User: The target is an ABM domain-containing protein: MAIFMHASLPGVTTAQYDALNAELQALPGDTYAGCLTHVCVPSASGLEVFDLWESQQAMDDFFARMMPVAERQNMTPSGEPPTVSEVHHHWMAGG

The starting minibinder is: NNSASAERRQRLFLLYLRLQLPKNRTARAIERTDDPERRRELEELYEEIPELLEEIWAEIQSL

In silico complex, binder last:
Amino acid sequence: MAIFMHASLPGVTTAQYDALNAELQALPGDTYAGCLTHVCVPSASGLEVFDLWESQQAMDDFFARMMPVAERQNMTPSGEPPTVSEVHHHWMAGG
Amino acid sequence: NNSASAERRQRLFLLYLRLQLPKNRTARAIERTDDPERRRELEELYEEIPELLEEIWAEIQSL
């Protein structure tokens, strides 16, 4: 069952986001396994992240790997809680 | 200590994410039921999950 996740990252800059991703990409294995689409958008208050995952398990595995890294970089959950939705249908044009 | 708080925050965050699908599935079951007694039972369950999620999120932010 595919899922869609939205998280708001208040106070996070694109530089901080890029640094987090660089460390995640340096981890052994496929840290982003099961991620179908990831979008990060700047906003007035920080960043907004939107993920399409193949399954709940794929997303859980990612967050289990990502959270310790984010903690070391002083990026902890704040503001509004993330949302998770079941996906009825997903489709990508041209592919 | 900061290490213990970080570990608890991580566990609670993963729990928060895992509970959202059960919440959404309960809401959809409420929409689909035609039986008033079953609807009331589902609505009582539905009230409990959002309250738990609010408590979890508040604890995450307090750590």

All structures and binding outcomes here are computed predictions, untested by experiment.

Should Leu17→Trp, Gln20→Tyr and Arg25→Tyr, in the binder's first helix, count as a gain-of-binding design? Leu17 touches target Met59, Phe63, Pro82 and Val84, Gln20 hydrogen-bonds to target backbone, and Arg25 salt-bridges target Glu86.

Expert: No, predicted binding falls sharply, and no reliable pose emerges. Three aromatics may crowd the interface.

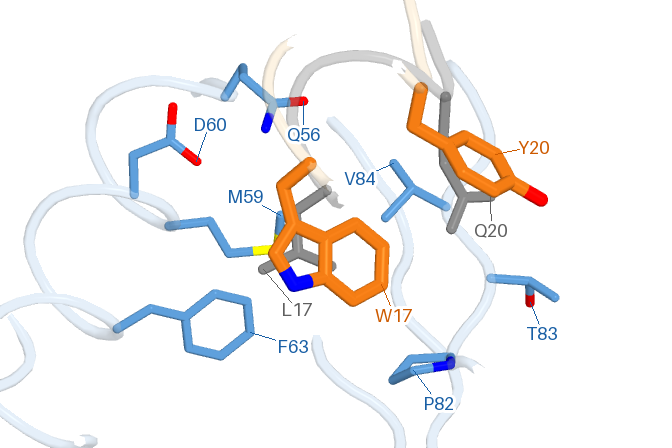
Leu17→Trp and Gln20→Tyr near target Phe63 and Val84, with old side chains gray, new ones orange and target residues blue. Only one of the repeated predictions is pictured each time, with dashes for its possible hydrogen bonds; a bond that most other predictions lack is treated as absent in the text.

User: Would Ala6→Leu, Leu21→Lys and second-helix Ile60→Leu be worth keeping? The originals touch target Glu71, the Val84–Glu86 strand and Pro77, respectively.

Expert: No, predicted binding declines. The binder's placement is uncertain, but lysine may cover the strand less well than leucine.

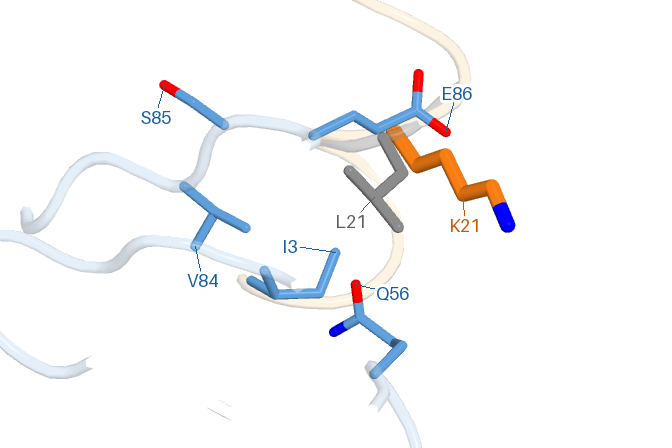
Leu21→Lys beside target Val84, Ser85 and Glu86.

User: What is the impact of Arg9→Asn, Arg18→Lys and Arg28→Pro? These first-helix arginines salt-bridge target Glu71, Asp60 and Glu86.

Expert: Strongly negative, the prediction says, with no dependable pose. Lost charge pairs and a helix-breaking proline could both contribute.

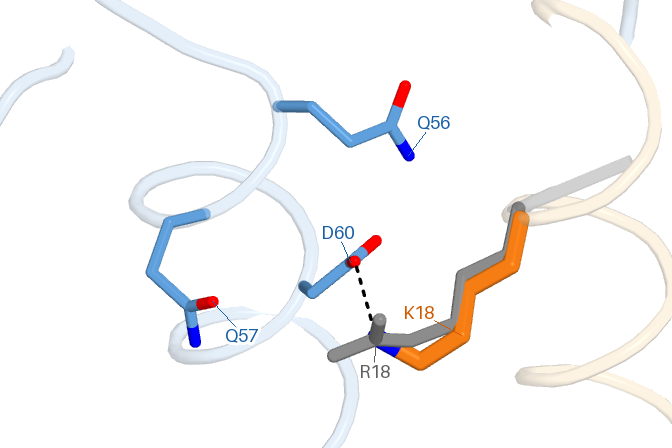
Arg18→Lys near target Gln56, Gln57 and Asp60.

User: Do Arg9→Thr, Leu17→Phe and Asn24→Met gain binding? Arg9 pairs with target Glu71, Leu17 occupies the hydrophobic patch, and Asn24 hydrogen-bonds to target Val84's backbone.

Expert: No, they bring a large predicted loss. With the docking unresolved, contacts cannot say which swap is responsible.

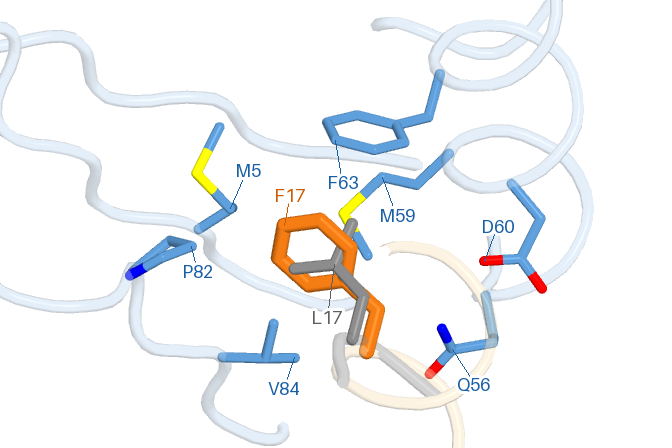
Leu17→Phe among target Met59, Phe63 and Val84.

User: Are Arg9→Thr, Trp57→Tyr and Ile60→Arg worth adopting? All three originals touch target Pro77, and second-helix Trp57 also covers target Glu80–Pro82 and hydrogen-bonds to Gly79 in that loop.

Expert: No, modelled binding declines steeply. No clear pose results; perhaps a smaller ring and a new charge suit this proline-rich loop poorly.

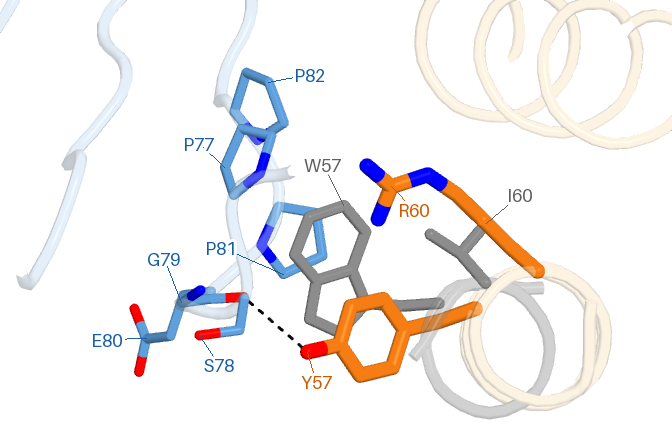
Trp57→Tyr and Ile60→Arg along the target's Pro77–Pro82 loop.

User: How would you describe the impact of Gln20→Asn, Ile60→Val and Gln61→Val? Gln20 hydrogen-bonds to target backbone at Pro82 and Val84, Gln61 does so at Gly79, and Ile60 touches target Pro77.

Expert: Negligible, as predicted here, so the start remains the running best. Those hydrogen bonds vanish, but the new residues touch target Val84, Pro77 and Ser78, which may compensate.

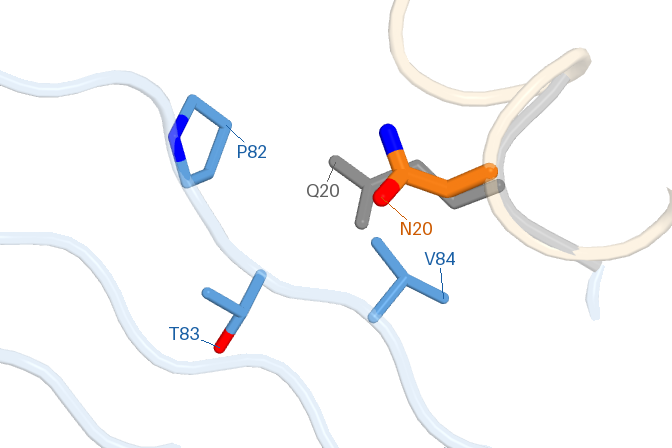
Gln20→Asn beside target Pro82, Thr83 and Val84.

User: Is Gln10→Thr with Arg32→Glu and Gln61→Val a gain? Gln10 lies against target helix residues Met67 and Pro68, Arg32 has no steady contact, and Gln61 bonds to target Gly79.

Expert: Yes, it gains predicted binding and becomes the running best. Thr10 keeps target Met67, which binder Arg9 now also reaches, while Val61 grazes the loop. Since Val61 also appears in the neutral design, Thr10 or Glu32 may matter more.

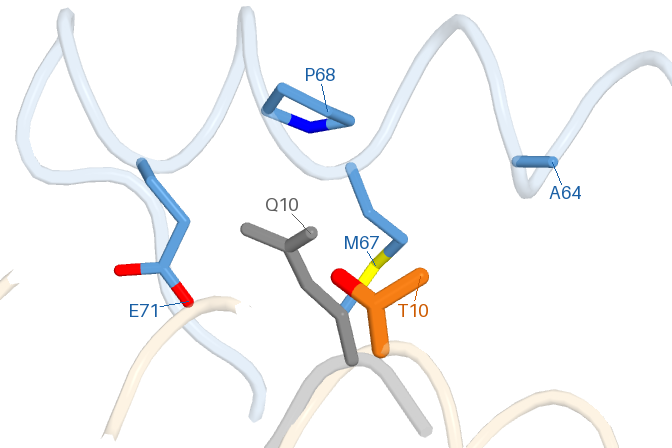
Gln10→Thr near target Met67 and Pro68.

User: Would you keep Phe13→Tyr, Leu17→Glu and Arg18→Asp on top of that? Phe13 and Leu17 share target Phe63 and Pro82, and Arg18 pairs with target Asp60.

Expert: No, computed binding drops greatly. Tyr13 retains its contacts, but Glu17 puts a charge among hydrophobic residues, and Asp18 faces the similarly negative target Asp60. The acids are the likely cause.

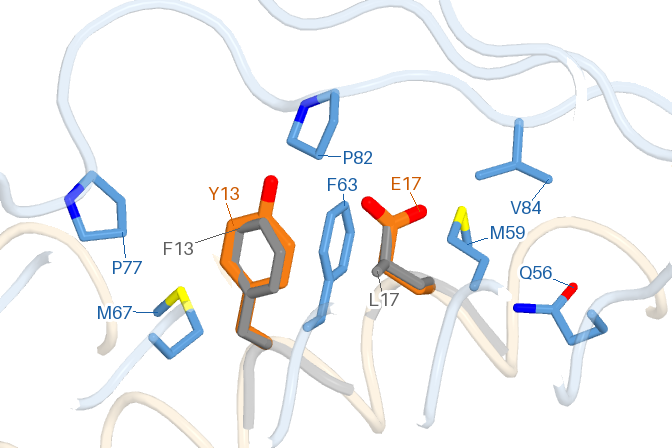
Leu17→Glu and Phe13→Tyr amid target Met59, Phe63, Met67 and Pro82.

User: What effect do Arg9→Ser, Thr10→Met and Tyr16→Ile have? Arg9 spans target Met67, Glu71, Thr76 and Pro77, while the others touch target Met67 and Pro81, respectively.

Expert: Negative, by prediction. Met10 shifts to target Ala64 and Ile16 to target Pro82. Ser9 merely brushes target Met67, so losing arginine's reach and salt bridge plausibly hurts.

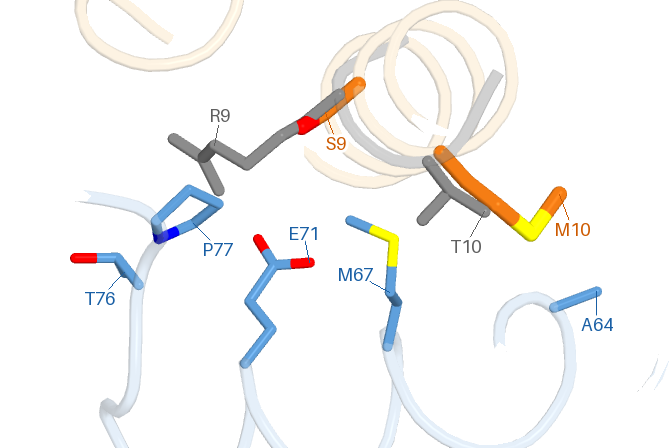
Arg9→Ser and Thr10→Met near target Ala64, Met67 and Glu71.

User: Should Gln20→Ser, Leu21→Val and Arg28→Phe be considered a gain? The originals line the target's Thr83–Glu86 strand, supplying hydrogen bonds, packing and a salt bridge.

Expert: No, the design loses predicted binding. Ser20 touches only target Val84, Val21 only target Glu86, and Phe28 nothing steadily. Thinner coverage of the strand probably explains it.

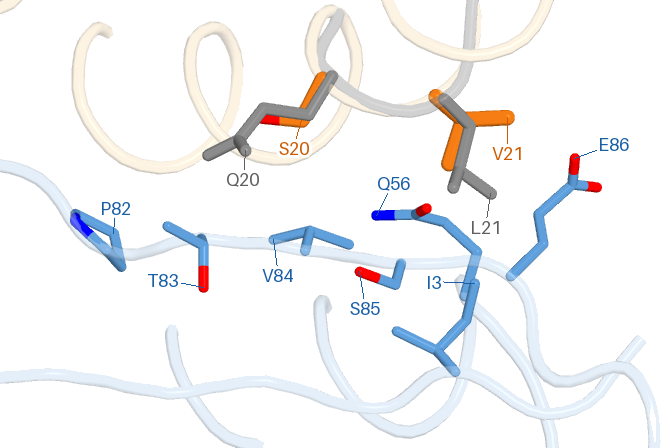
Leu21→Val and Gln20→Ser along target Pro82–Glu86.

User: Would Arg9→Asp, Leu17→Ile and Arg28→Glu be worth keeping? The arginines pair with target Glu71 and Glu86, and Leu17 contacts target Met59, Phe63 and Pro82.

Expert: No, expected binding is far weaker. There is no trustworthy pose, though both new acids could repel the target's glutamates.

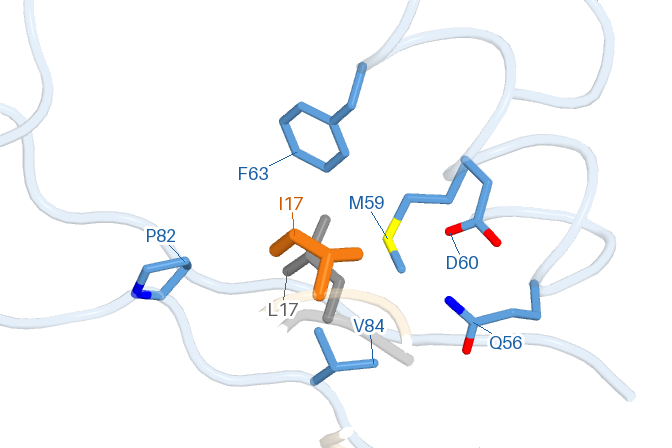
Leu17→Ile near target Met59, Phe63 and Pro82.

User: How do Gln20→Leu, Ile49→Phe and Ile60→Val affect binding? Gln20 bonds to target backbone, second-helix Ile49 has no steady target contact, and Ile60 touches target Pro77.

Expert: Positively, in the prediction, making this the running best. Leu20 rests on target Thr83 and Val84 without those bonds, Val60 keeps its contact, and Phe49 stays off the interface. Nonpolar packing may suit the strand, though Phe49 could help indirectly.

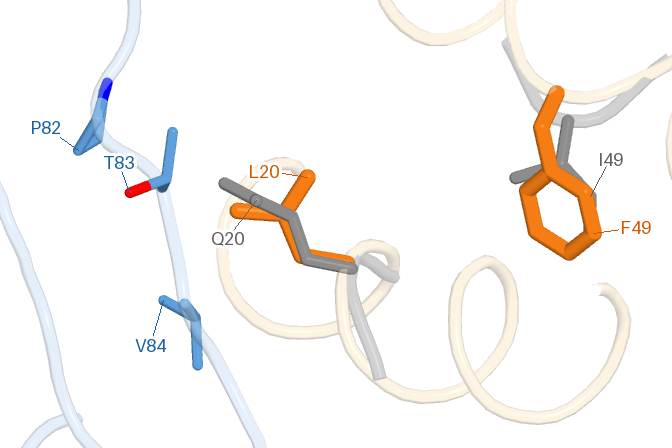
Gln20→Leu and Ile49→Phe, with target Pro82, Thr83 and Val84.

User: Do Leu14→Ala, Tyr16→Phe and Trp57→Ala make a gain-of-binding design? Leu14 touches target Asp60 and Ala64, Tyr16 touches target Pro81, and Trp57 covers the surrounding loop.

Expert: No, the predicted loss is large. Phe16 keeps its contact, but Ala14 hardly reaches the target, and both Ala57 and binder Arg9 lose the loop. Removing tryptophan's broad ring is probably costly.

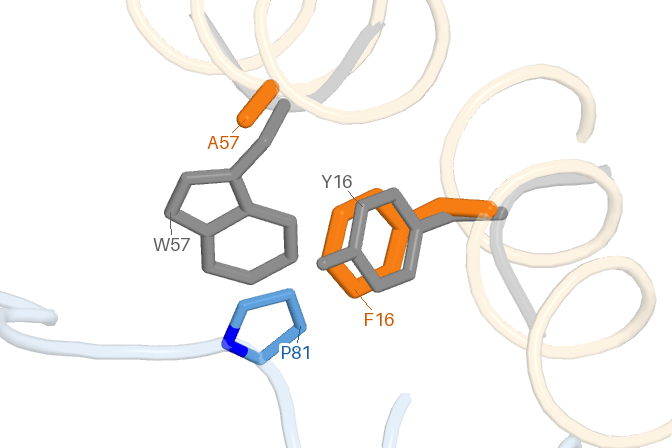
Trp57→Ala and Tyr16→Phe near target Pro81, with the old binder laid onto the new pose.

User: Are Leu20→His, Asn24→Phe and Arg25→Ala worth adopting? The originals engage the target at Thr83 and Val84, Val84's backbone, and Glu86, respectively.

Expert: Not especially; predicted binding barely changes, so the running best stands. His20 keeps target Val84, and Phe24 spreads over target Ile3 and Val84–Glu86, perhaps offsetting the lost hydrogen bond and salt bridge.

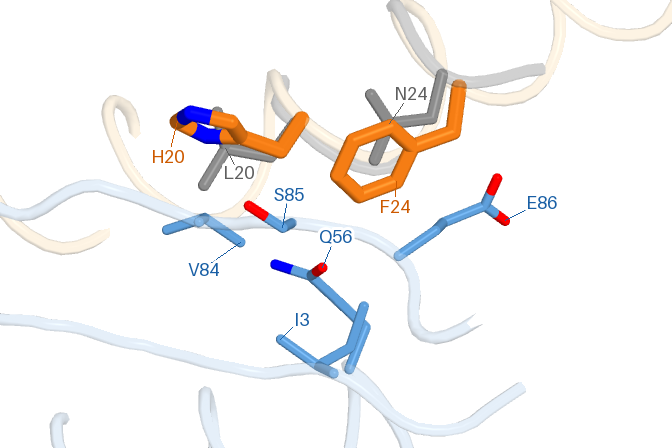
Asn24→Phe and Leu20→His near target Ile3 and Val84–Glu86, with the old binder laid onto the new pose.

User: What is the impact of Ala6→Tyr, Leu20→Met and Trp57→Ile? The originals meet the target's Glu71, strand and proline-rich loop, respectively.

Expert: Very negative, as modelled, with no settled pose. Losing tryptophan is again a suspect, although a bulky Tyr6 could also interfere.

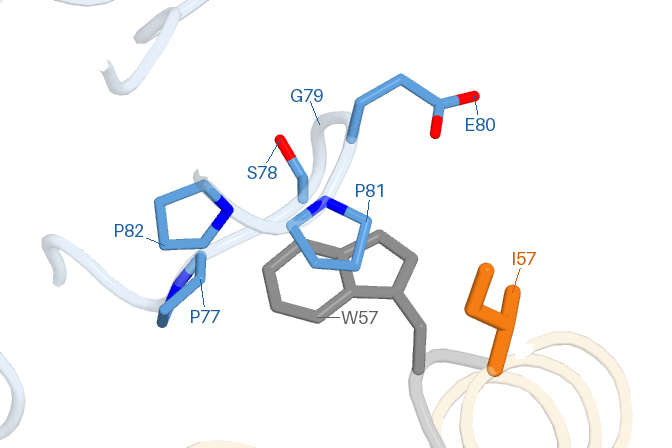
Trp57→Ile beside target Pro77–Pro82.

User: Is Ser5→Arg with Phe13→Met and Pro50→Val a gain? Phe13 touches target Phe63, Met67, Pro77 and Pro82, while the others lack steady target contacts.

Expert: Yes, predicted binding improves, and this becomes the running best. Met13 keeps all but target Pro82, and binder Leu17 gains a backbone hydrogen bond to target Gln56. Arg5 and Val50 make no steady contact. Flexible methionine may fit better, or removing proline may steady the second helix.

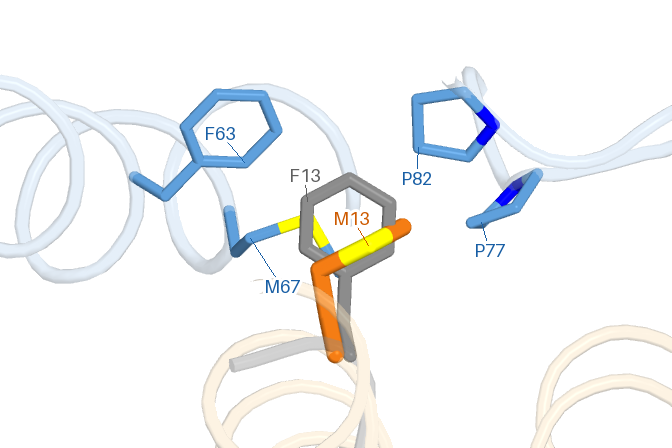
Phe13→Met among target Phe63, Met67, Pro77 and Pro82.

User: Which design is best overall?

Expert: That last one: NNSARAERRTRLMLLYLRLLLPKNRTARAIEETDDPERRRELEELYEEFVELLEEIWAEVVSL

It carries Ser5→Arg, Gln10→Thr, Phe13→Met, Gln20→Leu, Arg32→Glu, Ile49→Phe, Pro50→Val, Ile60→Val and Gln61→Val. Its interface is confidently modelled, and its predicted binding is far better than the start's.

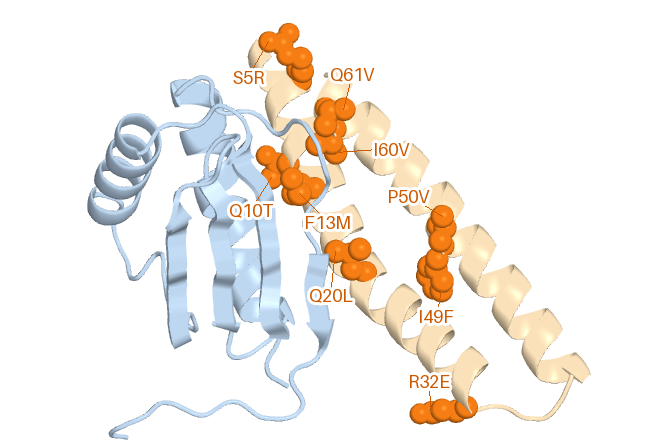
The final complex, target pale blue and binder pale orange, with side chains that differ from the start as orange spheres.

User: What does this target want from a binder?

Expert: The predictions favor a nonpolar center flanked by positive charges, though swaps always come in groups, so individual roles are inferred. Binder Met13 and Leu17 cover the patch around target Phe63, Leu20 and Leu21 line the strand, and Trp57 lies along the proline-rich loop with Tyr16 and Val60. Binder Arg9, Arg18 and Arg28 pair with target Glu71, Asp60 and Glu86.

Hydrogen bonds from binder positions 20 and 61 appear dispensable, and positions 24 and 25 can tolerate change. Every design replacing Arg9, Leu17 or Trp57 fares worse. The predictions favor keeping those three and avoiding acids opposite the target's acids, charge in the hydrophobic patch, and smaller side chains at position 57.